Client: What is the target, and where does the binder sit?

Consultant: It is the protocatechuate 3,4-dioxygenase beta subunit from Gloeobacter, or possibly one domain of it. The site is largely a strand surface mixing aromatic and polar side chains. Every structure and binding outcome here is computed, not measured.

Client: The target sequence is: MRAHGLVLAGLGLLLALPAQAETVYGRVFETLQGSVFTGAKVILLSNPPQQTTTDGQGQYWFRDVKPGAYLVRLVIAGRPEITGRVIVHRGTTIAHLDLSKIGTPGSEDEY

My starting minibinder, 93 residues long, is: QNHLYFNDGGNGGANETDEEIRRRIRRLLRELRELIREYRRRGLSEKAIETLKILRRIAEDALRKPRSREIVRADADFVEYMIELFAEKLRAQ

Predicted complex (target, then binder):
Amino acid sequence: MRAHGLVLAGLGLLLALPAQAETVYGRVFETLQGSVFTGAKVILLSNPPQQTTTDGQGQYWFRDVKPGAYLVRLVIAGRPEITGRVIVHRGTTIAHLDLSKIGTPGSEDEY
Amino acid sequence: QNHLYFNDGGNGGANETDEEIRRRIRRLLRELRELIREYRRRGLSEKAIETLKILRRIAEDALRKPRSREIVRADADFVEYMIELFAEKLRAQ
Repeated sequence: MRAHGLVLAGLGLLLALPAQAETVYGRVFETLQGSVFTGAKVILLSNPPQQTTTDGQGQYWFRDVKPGAYLVRLVIAGRPEITGRVIVHRGTTIAHLDLSKIGTPGSEDEY
Repeated sequence: QNHLYFNDGGNGGANETDEEIRRRIRRLLRELRELIREYRRRGLSEKAIETLKILRRIAEDALRKPRSREIVRADADFVEYMIELFAEKLRAQ
């Protein structure tokens, strides 16, 4: 007679939502010189911070990121460290990092 | 917000089907082959040719590897954007 209770308990477990675990995908490049950057360290200033390195095509990924606004730090050998911003939304967030815009004085001050 | 996306609205306007995106990528591959040949013919920058080859590989991977439509479109958009930059530089020569 109480099979209804087991169904409700099972239904309750099915209603348990997973933690928000979104993905950030992008590439590191520079339009002024037409360059794609391999081996660049990309640091997402989430809590805790996540870190990855661009591959041979300048590609990088972060997984398990909650939606929100984050600073992204970019470390390339021989260059000053650069900070950018990314807004992570539900689903896959595309965040290409153009060094011509991040590292220039006008890129952060322009609308 | 100005995230350093060249393509901040790239996922908003286009309702390309999977086949339309793949057809676009095949076109981009043809354009890349032409650009590489022309840059070589004119003796232009080795670094530029290296980048064009990387773009070619990105486009090839977008056709061959299983990826979501969002990622495939983002790669196609990126390659197309970079192709136009190199083509513009070539026209200015």

What does F6H + K47L do, in a loop and helix 2?

Consultant: It ranks far lower than the reference, meaning the best design so far. Binder Phe6 lies against target Phe29 and His96, while binder Lys47 grazes target Ser35. The variant has no reliable pose, and neither mutation can be blamed alone.

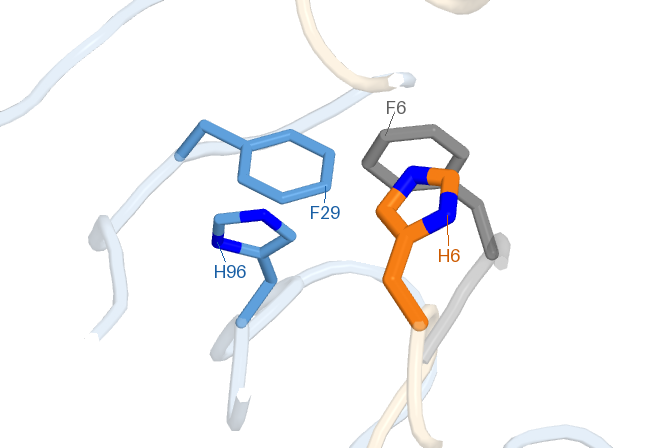
F6H near target Phe29 and His96, with the old side chain gray, the new one orange and target residues blue. Here and below, any dashes link polar atoms that lie close in one sampled model; a bond that most other predictions lack is treated as absent in the text.

Client: And Q1N + I71L, at the N-terminus and in helix 3?

Consultant: Predicted affinity decreases. Binder position 1 makes no lasting contact either way, and Leu71 meets target Tyr25 and Trp61 as isoleucine does. Side-chain shape may matter, but the contacts don't settle it.

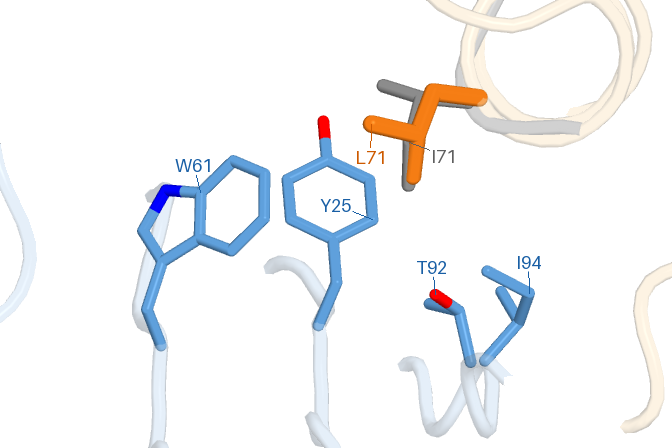
I71L beside target Tyr25 and Trp61.

Client: What about K89R, in helix 3?

Consultant: It ranks higher and becomes the reference. Lysine only brushes target Leu32, whereas arginine hydrogen-bonds to the backbone of target Thr31 and Leu32, probably because its guanidinium offers several donors to carbonyls. Binder Phe6 meanwhile leaves target Phe29.

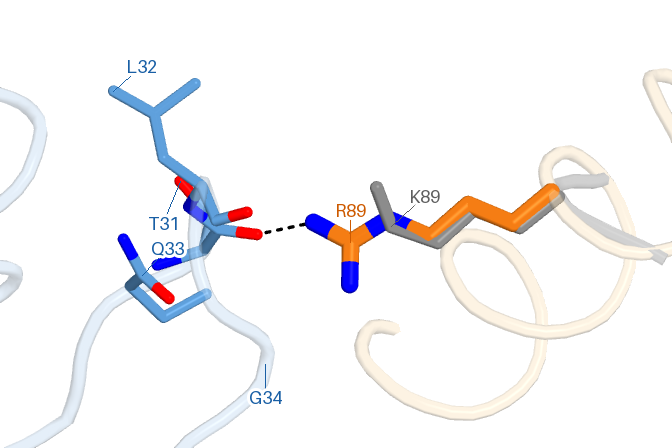
K89R beside target Thr31 and Leu32.

Client: How does Q1L + R89Q fare?

Consultant: Predicted affinity decreases sharply. Binder position 1 stays unengaged, and Gln89 loses arginine's backbone bonds, a plausible cause. The pose shifts: binder Glu70 and Ala74 gain contacts, but Phe78 and Met82 part from target Val36 and Gly34, respectively.

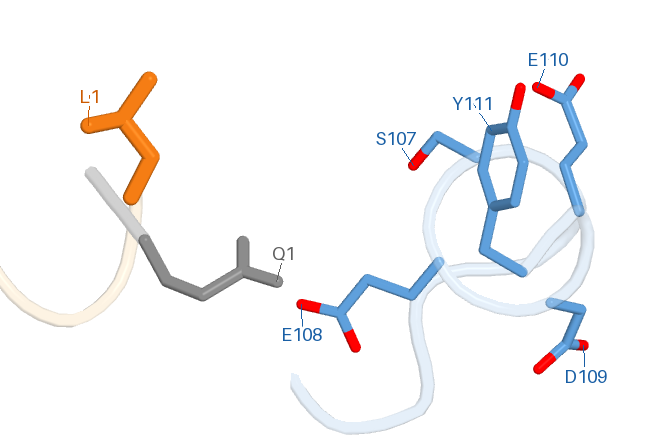
Q1L with target Ser107 through Tyr111.

Client: What happens with D75L + M82L, both in helix 3?

Consultant: The pair ranks far lower, with no dependable pose. Leucine cannot reproduce binder Asp75's hydrogen bond to target Tyr25 or its salt bridge with target Arg27. Binder Met82's fit against target Phe29 and Gly34 may suffer too.

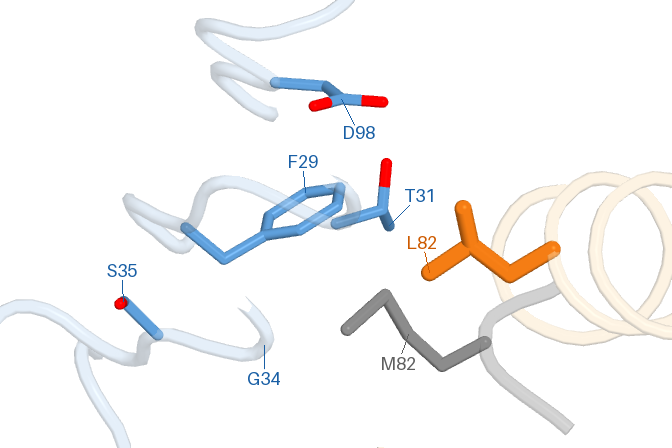
M82L near target Phe29 and Gly34.

Client: And the loop mutations N2Q + Y5F?

Consultant: Predicted affinity is essentially unchanged. Binder Gln2 now skims target Arg85, and position 5 trades a glancing touch on target His96 for packing against Gly84 and Leu97. Neither mutation is kept.

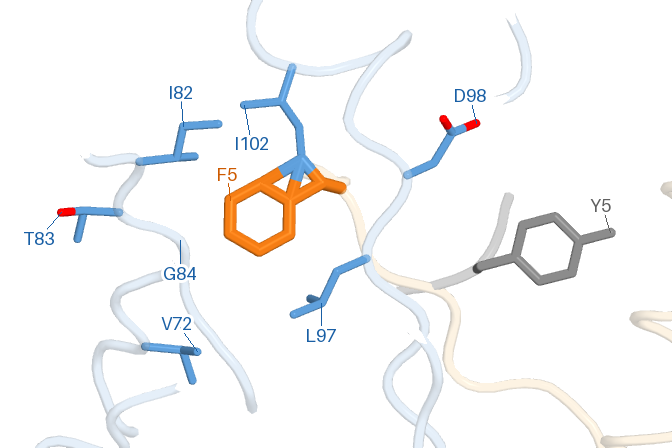
Y5F near target Gly84 and Leu97, with the old binder overlaid on the new pose.

Client: What does K65L do, in the loop before helix 3?

Consultant: It ranks about level, so the reference stays. Neither side chain engages the target, and a new hydrogen bond from binder Glu70 to target Thr92 brings no evident benefit.

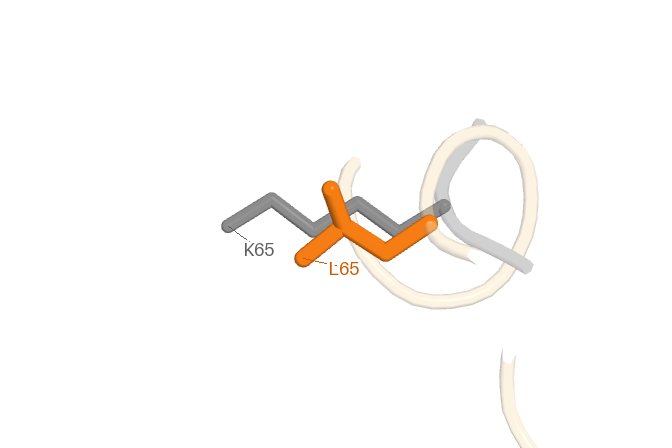
K65L, with no target residue close enough to draw.

Client: How about F6Y + R89Q?

Consultant: This round ranks far lower, and the binder cannot be placed reliably. Tyrosine adds a hydroxyl where binder Phe6 meets target Ala95 and Leu97, while glutamine replaces the arginine that bonds to the target backbone. Either could contribute.

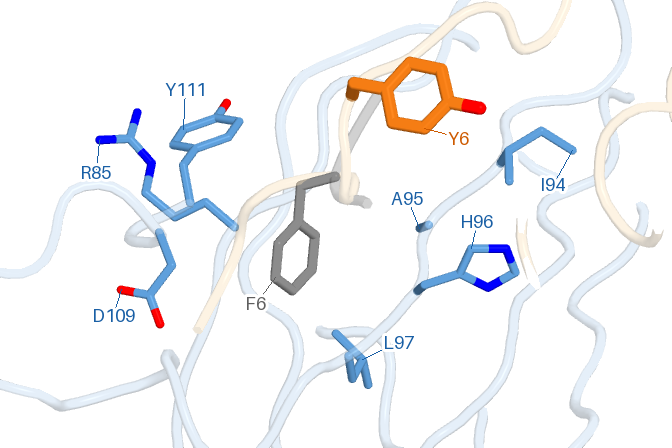
F6Y overlaid on the earlier pose, near target Ala95 and Leu97.

Client: And D61M + R89H, in helices 2 and 3?

Consultant: Predicted affinity decreases greatly, leaving no trustworthy pose. Methionine cannot match binder Asp61's hydrogen bond to target Gln57, and histidine is probably too short to reach the target backbone as arginine does.

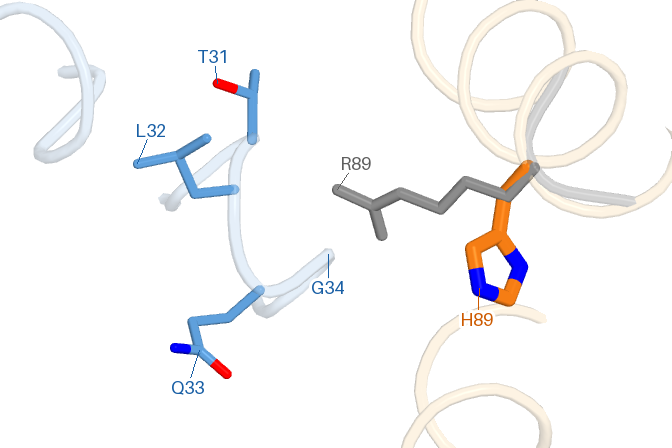
R89H overlaid on the earlier pose, near target Thr31 and Leu32.

Client: What comes of Y81F, in helix 3?

Consultant: The ranking hardly moves, and tyrosine stays. Both rings rest on target Thr31, with phenylalanine also reaching Phe29, so the hydroxyl seems dispensable in this reference.

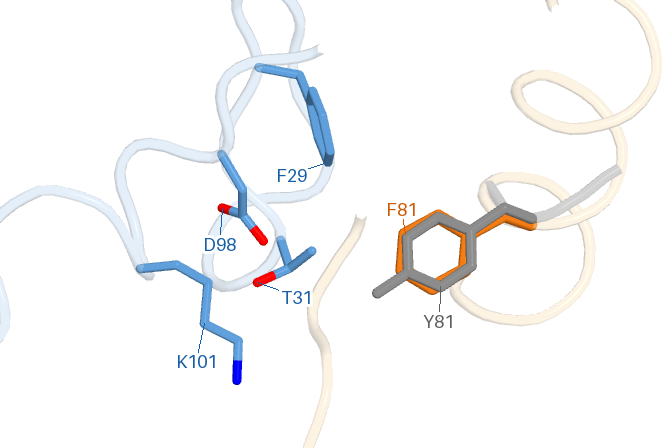
Y81F beside target Phe29 and Thr31.

Client: And I71V?

Consultant: It ranks lower. Valine still touches target Tyr25 and Trp61, but binder Phe78 loses target Val36. Taken with the leucine round, this suggests that isoleucine's particular size and branching suit this aromatic patch.

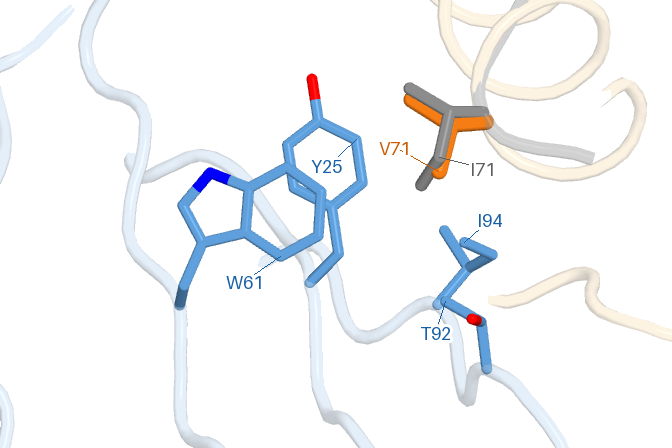
I71V beside target Tyr25 and Trp61.

Client: What does F6A + M82F give?

Consultant: Predicted affinity increases greatly, making this the reference. Binder Ala6 keeps target Ala95 but gives up Leu97. Binder Phe82 covers target Phe29 and Gly34 as methionine does, perhaps more snugly with its flat ring. Binder Phe78 also gains target His96, and binder Tyr81 hydrogen-bonds to target Thr31. The two mutations' contributions cannot be separated.

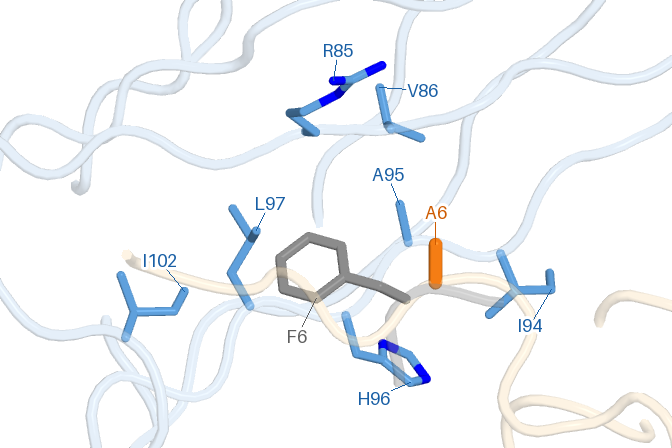
F6A near target Ala95 and Leu97.

Client: And Q1N + N11G, both in the opening loop?

Consultant: The design ranks higher, and both carry forward into the reference. Neither position holds the target before or after. Binder Tyr5 gains target Asp98 while binder Ala6 leaves target Ala95. Glycine may let the loop rearrange, but the contacts offer no clear explanation.

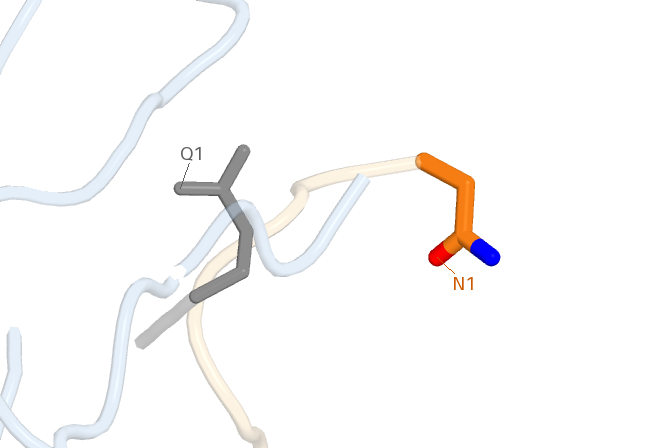
Q1N, with the old binder overlaid on the new pose and no target residue close enough to draw.

Client: What about I54F, in helix 2?

Consultant: It ranks far lower. Binder Ile54 nestles against target Val36 and Gln57, whereas the variant finds no convincing pose. The ring is probably too bulky there.

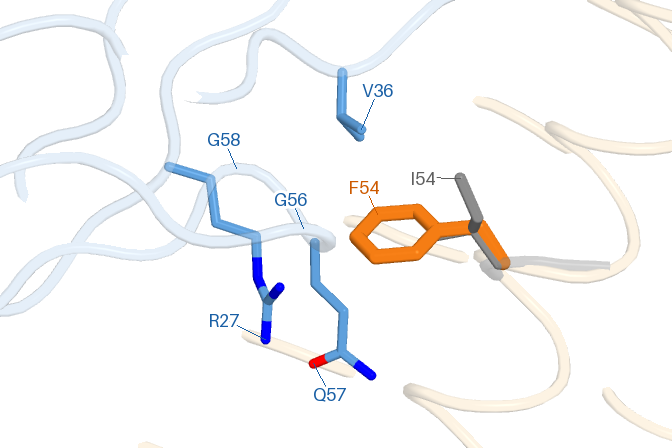
I54F overlaid on the earlier pose, near target Val36 and Gln57.

Client: How does F82K do?

Consultant: Predicted affinity decreases steeply, and the pose becomes uncertain. A flexible, charged side chain replaces the ring lying on target Phe29 and Gly34, likely sacrificing packing and putting charge on a nonpolar patch.

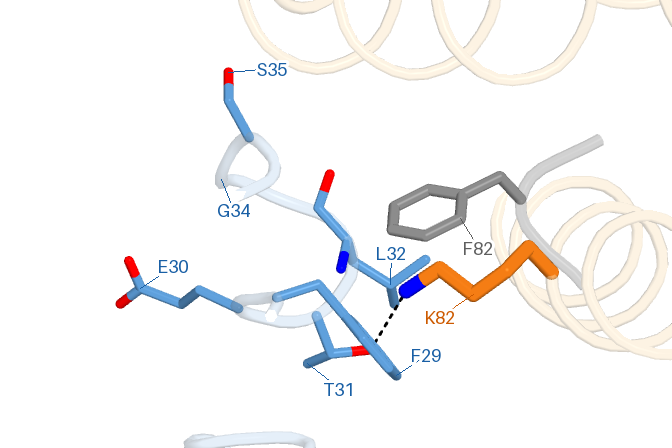
F82K near target Phe29 and Gly34.

Client: And T51H, in helix 2?

Consultant: That mutation ranks far lower. Histidine keeps threonine's backbone hydrogen bond and packing at target Gly34, and adds Ser35. Elsewhere, binder Phe82 gains target Thr31 as binder Leu85 loses it, and binder Tyr5 leaves target Asp98 and Lys101. The larger side chain may disturb how the binder sits.

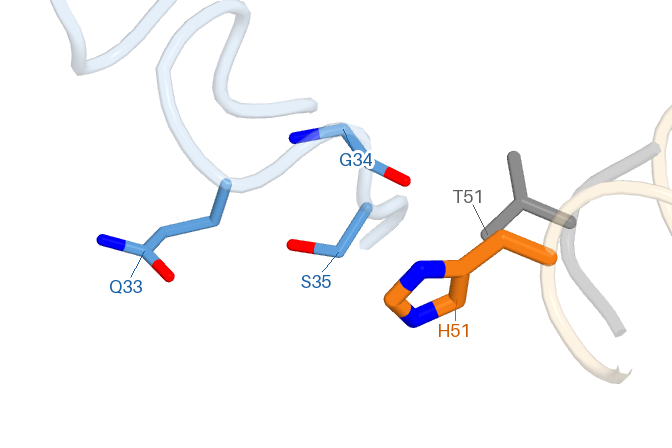
T51H beside target Gly34 and Ser35.

Client: What follows from G13S + R56L, in the loop and helix 2?

Consultant: Predicted affinity decreases. Neither position contacts the target steadily in either form, so the effect is presumably indirect. Binder Tyr5 moves from target Asp98 and Lys101 to His96, and binder Ile71 loses target Thr92.

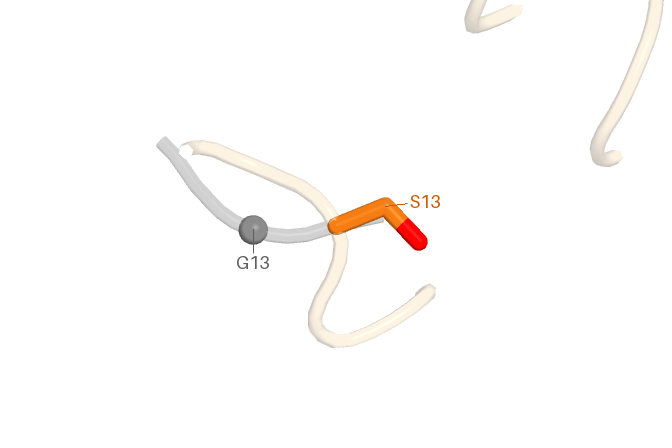
G13S, with no target residue close enough to draw.

Client: And N7E + I54T?

Consultant: It ranks about the same and is not kept. Binder loop position 7 grazes target His96 either way. Binder Thr54 retains target Gln57 but loses Val36, and binder Tyr5 loses target Asp98. A small branched residue seems tolerable at 54.

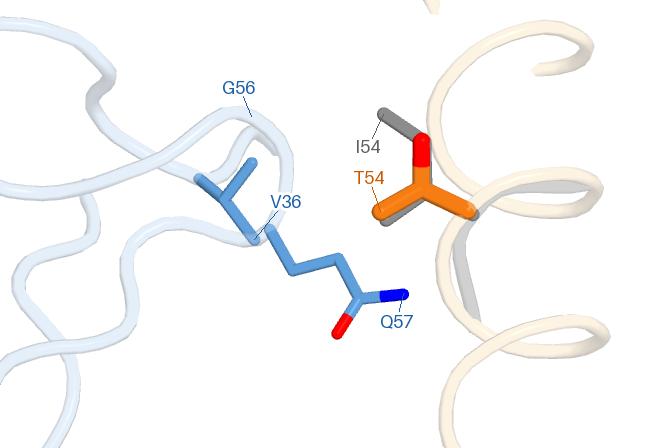
I54T beside target Val36 and Gln57.

Client: Which design is best overall?

Consultant: The one carrying Q1N + F6A + N11G + M82F + K89R, which ranks far higher than the start and has a confidently predicted interface. Its sequence is: NNHLYANDGGGGGANETDEEIRRRIRRLLRELRELIREYRRRGLSEKAIETLKILRRIAEDALRKPRSREIVRADADFVEYFIELFAERLRAQ

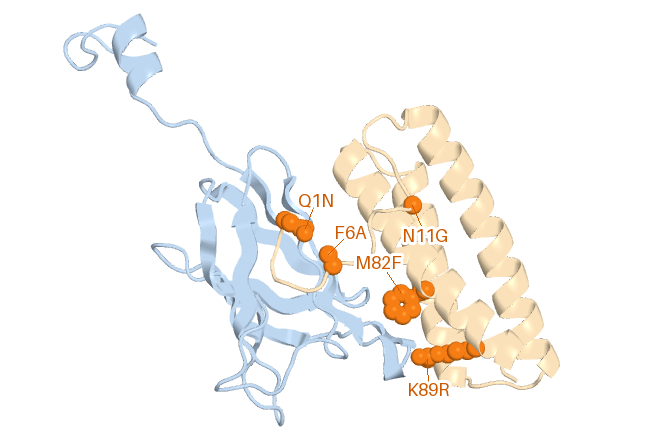
The final complex, with the target pale blue, the binder pale orange and side chains that differ from the start as orange spheres.

Client: What does this target want from a binder?

Consultant: The predictions favor an interface carried mainly by binder helix 3. That means isoleucine at 71 against target Tyr25 and Trp61, aspartate at 75 pairing with target Tyr25 and Arg27, aromatic rings at 78 and 82 around target Phe29, and arginine at 89 bonding to the backbone of target Thr31 and Leu32. Tyrosine or phenylalanine appears to serve at binder position 81.

In helix 2 they favor compact side chains: threonine at 51 against target Gly34, and isoleucine or threonine at 54 against target Gln57. They disfavor bulk at those two binder positions, lysine at 82 and valine at 71. Replacing binder Asp75 or Arg89 also looks risky, though the steep losses there come from paired mutations.